Fitting a helical minibinder to a LysR family protein

The surface this binder covered was a largely hydrophobic patch, formed by two helices and the neighboring loops and edged with charged residues. It belonged to a LysR family helix-turn-helix regulatory protein from Alphaproteobacteria, and the sequence used may be just one domain.

Target: MKLSHRQIEAFRAIIESGSVTAAAELLFLTQPSVSRLLADLEAELGFALFARIGRSLTPTPEADAC

Starting binder, 88 residues: PPPPLGYPQNIREEEAEEEEEEEEEAAARRRRYRRFIARLAAANPAAARRWVRRLMRRVRENAESFEDPEDFRYMMEFLEDMERRLAQ

Structure prediction before any mutation:
Amino acid sequence: MKLSHRQIEAFRAIIESGSVTAAAELLFLTQPSVSRLLADLEAELGFALFARIGRSLTPTPEADAC
Amino acid sequence: PPPPLGYPQNIREEEAEEEEEEEEEAAARRRRYRRFIARLAAANPAAARRWVRRLMRRVRENAESFEDPEDFRYMMEFLEDMERRLAQ
């Protein structure tokens, strides 16, 4: 599996906006689509991206809570 | 920070209007990014620094997996900037 431009865009949008929901709006995608792009990126890197950044950036847990 | 790609410094009215819109959007992205960095630094800065360093290591180890080498360089530059900001 290769790292695609869309996955990198999703990562950047989540970081810059602070949430999966806001990133989805910026990219004109659904929240599940952004979550899938992020999960694919995490799988390729072997690294969970957002569980460790802190509560204000918790894309996957905040997405579940929203 | 590295400047945006340099353009010839001749300014025309149409290009000036397009450049203003691009600058406003870029400025908005920079403001959101700074707020994100401030939130990370306030919440758990040591964990955030470790996260960024680990991610940088993983990205380097997977450099061959990027379909576009430009995306690899961009991601590395983005993460290096984040690390520097979190180290302050």

The binder's first helix touched target Ile15, its second lay across Phe11, Leu45, Phe47 and Leu49, and its third met His5, Phe11, Arg12 and Ile15. A binder loop ran alongside target Lys2 to Ser4. Every structure and outcome here came from computer prediction, and nothing was measured in an assay. Each variant was compared with the current lead, initially the starting binder.

With leucine in place of Trp51 and phenylalanine in place of Glu67, the binder's affinity was estimated to be far lower. Trp51 had rested on target Phe47 and Leu49 and hydrogen bonded to the Leu49 backbone, which a leucine side chain cannot do. Glu67 had lain against target Lys2 and Ser4. The variant had no reliable placement, and neither mutation could be blamed alone.

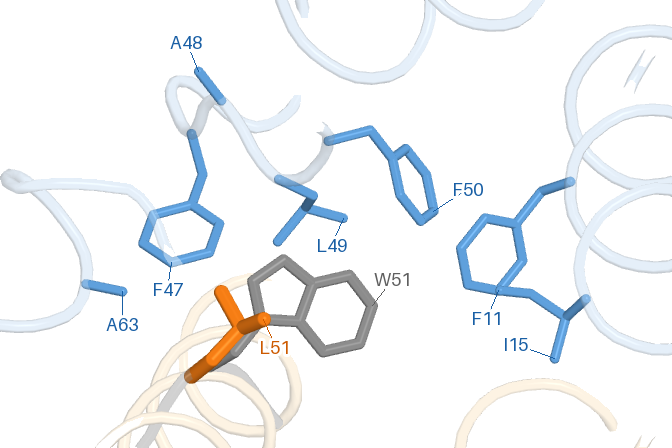
Leucine in place of Trp51 near target Phe47 and Leu49, with the old side chain gray, the new one orange and target residues blue. The close-ups each come from a single predicted structure, whose polar contacts are dashed; a bond that most other predictions lack is treated as absent in the text.

When isoleucine in place of Phe36 and tryptophan in place of Phe66 were modeled, the complex was greatly destabilized. The binder's Phe36 had touched target Ile15, and its Phe66 had touched Leu3 and Ile8. Both replacements were hydrophobic, so shape may have mattered, but the pose was too uncertain to tell.

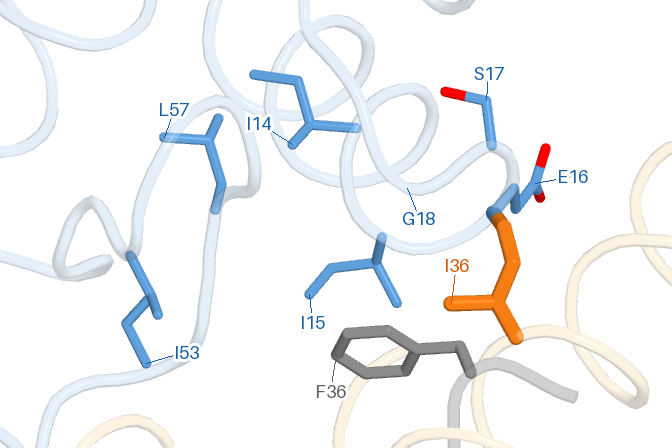
Isoleucine in place of Phe36, near target Ile15 and Leu57.

Asparagine in place of Leu40, together with tyrosine in place of Ser65, was predicted to strongly disfavor complex formation. Binder Leu40 had made no consistent contact, whereas Ser65 had hydrogen bonded to target Glu44 and paired backbones with Leu3. A large ring might crowd that spot, though no dependable pose emerged to show it.

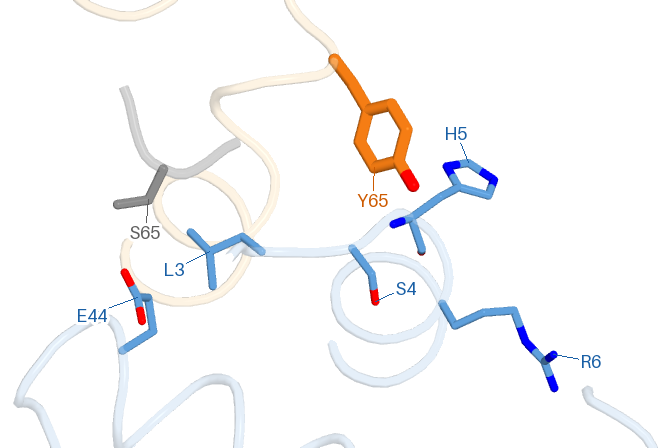
Tyrosine in place of Ser65, laid onto the earlier design's pose near target Leu3 and Glu44.

The computed effect of histidine in place of Leu40, valine in place of Glu67 and threonine in place of Phe78 was highly unfavorable for binding. Binder Phe78 had covered target Phe11 and Ile15, a reach that threonine lacks. That was one possible cause among three, and the binder's position was again unresolved.

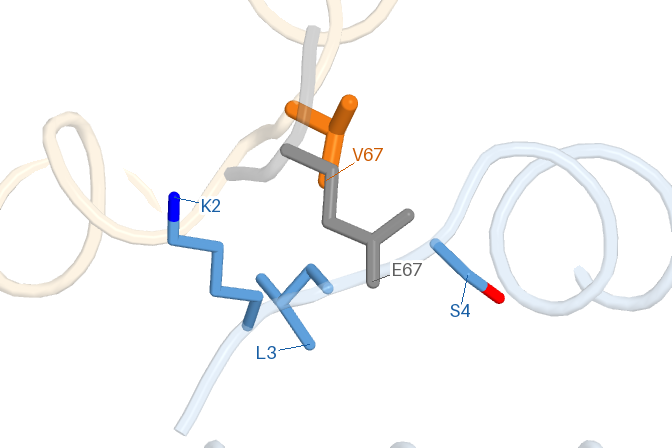
Valine in place of Glu67, beside target Lys2, Leu3 and Ser4.

When the binder received lysine in place of Arg32, isoleucine in place of Trp51 and tyrosine in place of Asp71, predicted binding was greatly weakened. Arg32 had only grazed target Glu16, but Trp51 had hydrogen bonded to target Leu49, and Asp71 to His5. Losing those partners could have been costly, although no trustworthy pose was found.

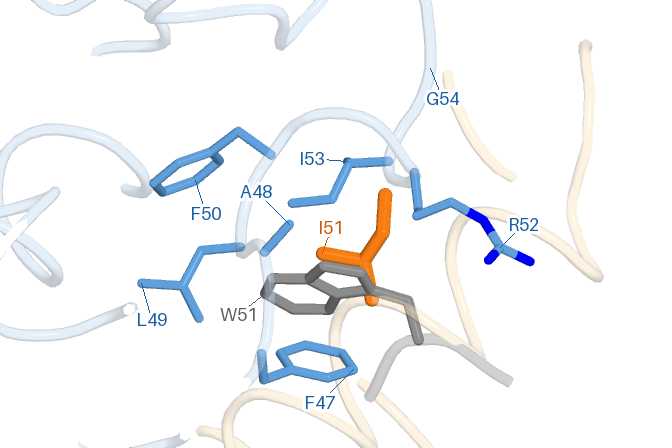
Isoleucine in place of Trp51, laid onto the earlier design's pose near target Phe47 and Leu49.

A variant with asparagine in place of Ala47, aspartate in place of Val59 and aspartate in place of Glu67 had a far lower estimated affinity. Binder Ala47 had no regular partner, while Val59 had leaned on target Leu45, an awkward neighbor for a charge. This pose was also uncertain, and the starting binder remained the current lead.

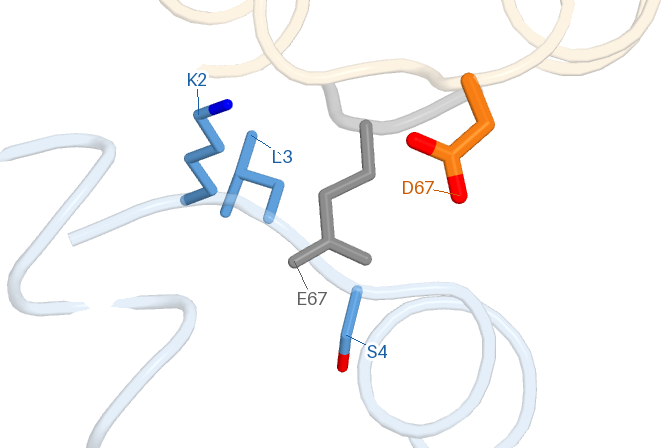
Aspartate in place of Glu67, laid onto the earlier design's pose beside target Lys2 to Ser4.

When glycine in place of Arg32 was modeled, the complex was greatly stabilized. The arginine had brushed target Glu16, and glycine only skimmed Ile15 and Glu16, but binder Arg29 now settled against Glu16. Removing a long side chain may have let the first helix sit more favorably. This variant became the current lead.

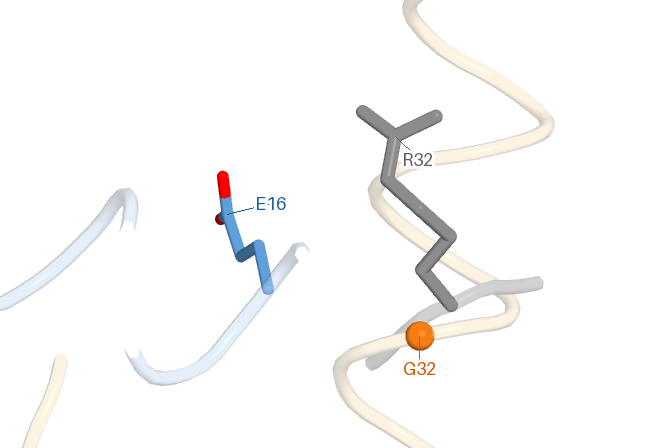
Glycine in place of Arg32, near target Glu16.

Proline in place of Arg29 was expected to strongly disfavor complex formation. The binder's arginine had touched target Leu26 and formed a salt bridge with Glu16, despite lying near the like-charged Arg12. Proline kept only a simple contact with Glu16 and may also have distorted the helix. New contacts from binder Tyr33 and Trp51 evidently did not compensate.

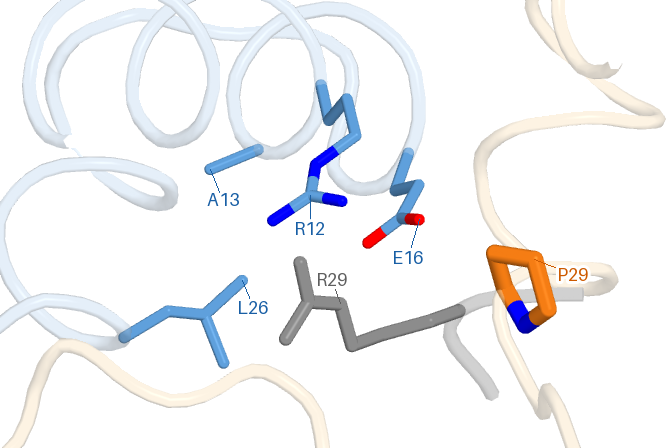
Proline in place of Arg29, near target Arg12, Glu16 and Leu26.

Arginine in place of Ala28 came out about neutral for predicted binding. Both binder residues hardly reached target Glu16, so the added charge apparently found no useful partner. The mutation was not kept at this step.

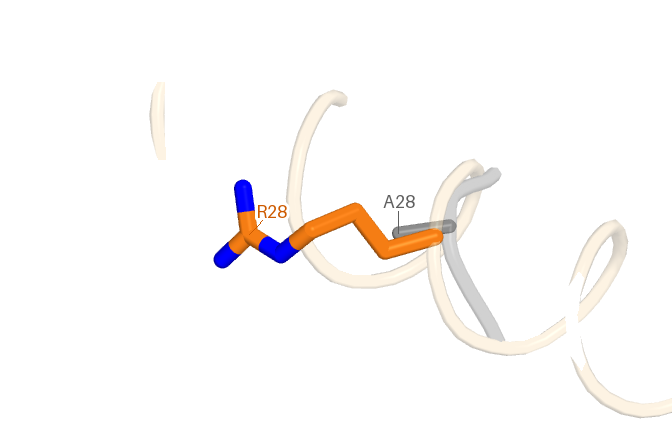
Arginine in place of Ala28, with no target residue close enough to draw.

When arginine in place of Ala28 and tyrosine in place of Phe78 were introduced together, predicted binding improved. Binder Phe78 had touched target Phe11, Arg12 and Ile15. Tyrosine kept the first two and traded Ile15 for a hydrogen bond to Glu16, while binder Tyr33 also loosened from Ile15. Since Arg28 had done little alone, the tyrosine was the probable source of the gain, its hydroxyl suiting the patch's polar edge. Both mutations were carried forward.

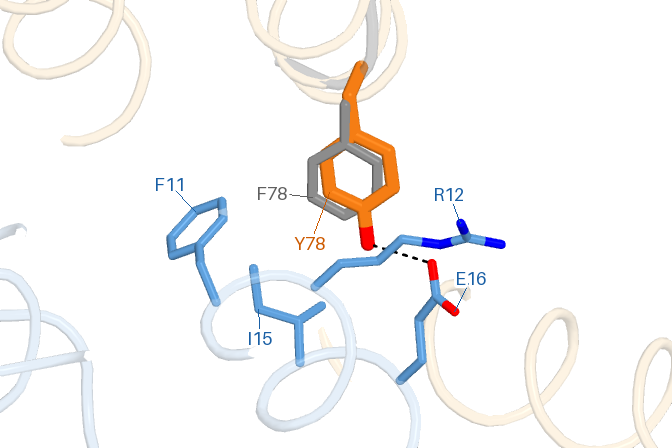
Tyrosine in place of Phe78, among target Phe11, Arg12, Ile15 and Glu16.

With lysine in place of Arg50, estimated affinity stayed close to that of the current lead. The binder lost a salt bridge to target Glu62, while its Arg58 gained a hydrogen bond to the target's Gly46 backbone. Either the two offset each other or the bridge was worth little. Arg50 stayed.

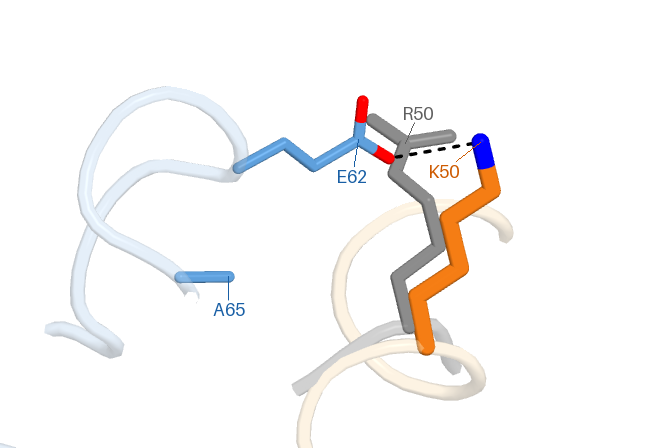
Lysine in place of Arg50, near target Glu62 and Ala65.

When arginine in place of Gly32, glycine in place of Tyr33 and glutamine in place of Glu67 were modeled, the complex was greatly destabilized. The pose shifted, binder Arg29 lost its salt bridge to target Glu16, and Gly33 bonded to the Glu16 backbone. Binder Gln67 kept the backbone pairing with target Leu3 but left Ser4. Restoring Arg32 reversed an earlier gain, though all three mutations may have contributed.

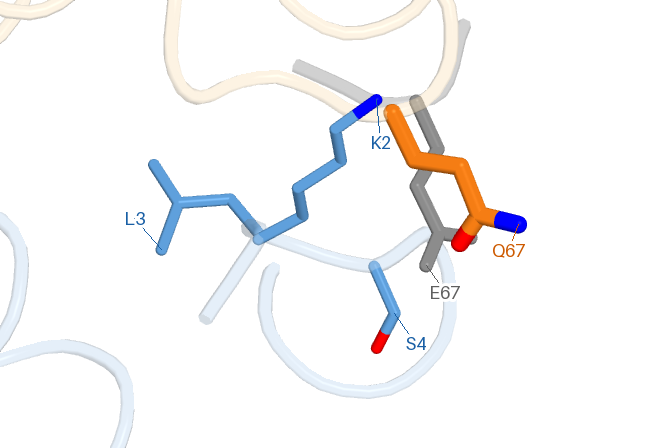
Glutamine in place of Glu67, beside target Lys2, Leu3 and Ser4.

Histidine in place of Glu25 likely left complex formation unaffected in the prediction. The binder's glutamate had touched target Leu26, and histidine found no lasting contact. A charged side chain against a leucine probably offered little to lose. Glu25 was retained.

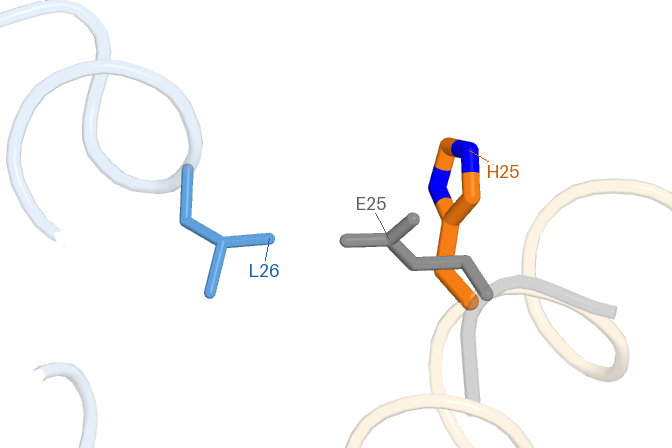
Histidine in place of Glu25, near target Leu26.

The computed effect of histidine in place of Arg50 was also about neutral. The binder's salt bridge to target Glu62 vanished again, this time with nothing gained, suggesting that it was dispensable. The current lead was unchanged.

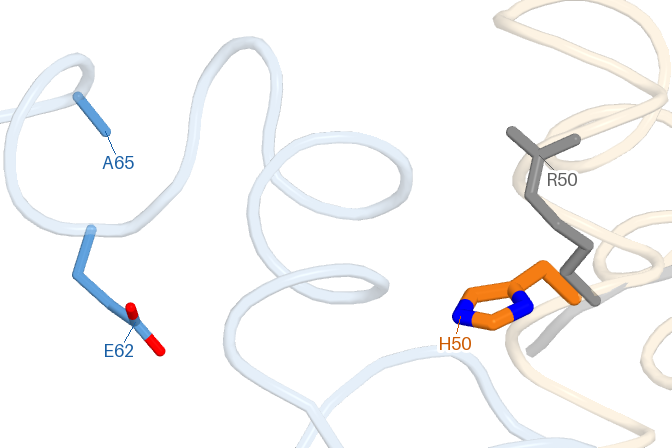
Histidine in place of Arg50, near target Glu62 and Ala65.

When the binder took lysine in place of Asn62, tyrosine in place of Ser65 and asparagine in place of Tyr78, predicted binding weakened. Lys62 stayed on target Leu45 and bonded to the Glu44 backbone, while Tyr65 kept only its backbone pairing with Leu3. Asn78 hydrogen bonded to target Arg12 but gave up Phe11 and Glu16. Binder Arg29 lost its salt bridge and Tyr74 its hydrogen bond, so the losses plausibly outweighed the new bonds.

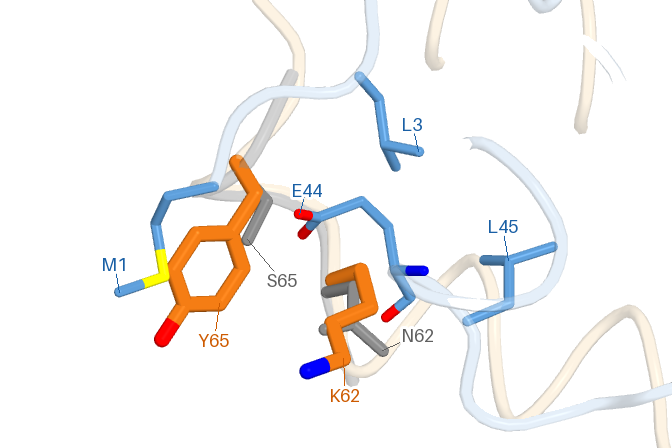
Tyrosine in place of Ser65 and lysine in place of Asn62, near target Leu3, Glu44 and Leu45.

A variant with glutamine in place of Leu40, isoleucine in place of Leu55 and leucine in place of Asn62 had a higher estimated affinity. Like their predecessors, binder Gln40 touched target Pro59, and Ile55 touched Phe11, Phe47 and Leu49. Leu62 extended beyond target Leu45 to Leu3 and Glu44. Binder Arg58 gained a bond to the Glu44 backbone, while Ser65 lost its bond to Glu44 and Val59 left Leu45. Broader hydrophobic packing may have helped, but no mutation was isolated. All three entered the current lead.

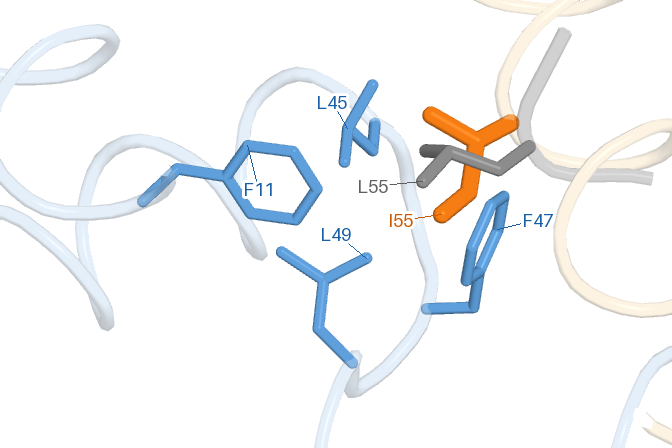
Isoleucine in place of Leu55, among target Phe11, Leu45, Phe47 and Leu49.

When glycine in place of Tyr33 and leucine in place of Gln40 were modeled, the complex was greatly destabilized. Binder Leu40 still touched target Pro59. Tyr33 had made only glancing contacts, but Gly33 again bonded to the target's Glu16 backbone, and binder Arg29 again lost its salt bridge. That repetition hinted that Tyr33 helped position the first helix, though glycine was never tried there alone.

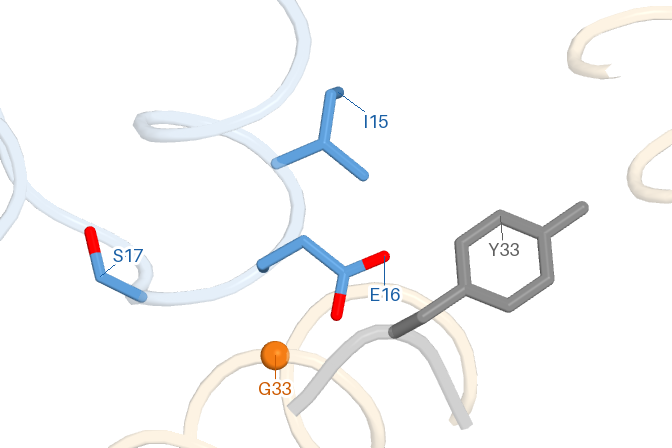
Glycine in place of Tyr33, near target Ile15, Glu16 and Ser17.

The best design overall thus carried Arg28, Gly32, Gln40, Ile55, Leu62 and Tyr78. It had a confidently modeled interface and was predicted to bind far better than the starting binder.

Final binder: PPPPLGYPQNIREEEAEEEEEEEEEAARRRRGYRRFIARQAAANPAAARRWVRRIMRRVRELAESFEDPEDFRYMMEYLEDMERRLAQ

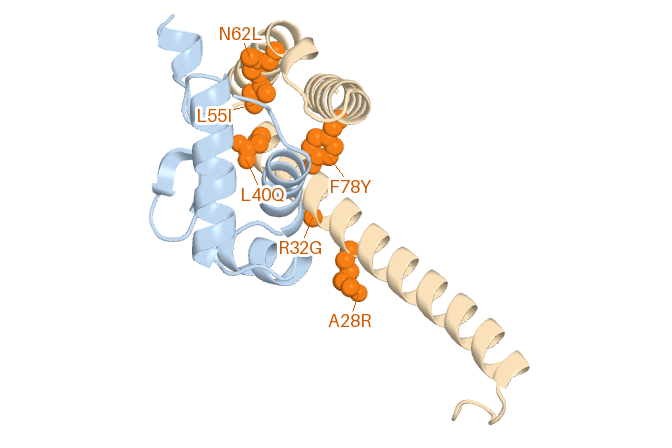
The final complex, with the target pale blue, the binder pale orange and side chains that differ from the start as orange spheres.

The predictions favored hydrophobic cover for target Leu3, Ile8, Phe11, Ile15, Leu45, Phe47 and Leu49, supplied by binder Phe36, Trp51, Ile55, Leu62, Phe66, Met75 and Leu79. Around that core, binder Trp51 and Arg58 donated hydrogen bonds to the target backbone, Ser65 and Glu67 paired backbones with Leu3, Asp71 met His5, and Tyr74 met Arg12. Most of these roles rested on modeled contacts or combined mutations.

The clearest preferences lay around target Glu16, where the predictions favored binder arginine at 29 for a salt bridge, glycine at 32, apparently for room, and tyrosine at 78 for both a ring and a hydrogen bond. Binder positions 25, 28 and 50 tolerated the changes tried. The predictions argued against proline at 29 and arginine at 32 and, less certainly, against glycine at 33, smaller side chains at 51 and 78, and tyrosine at 65.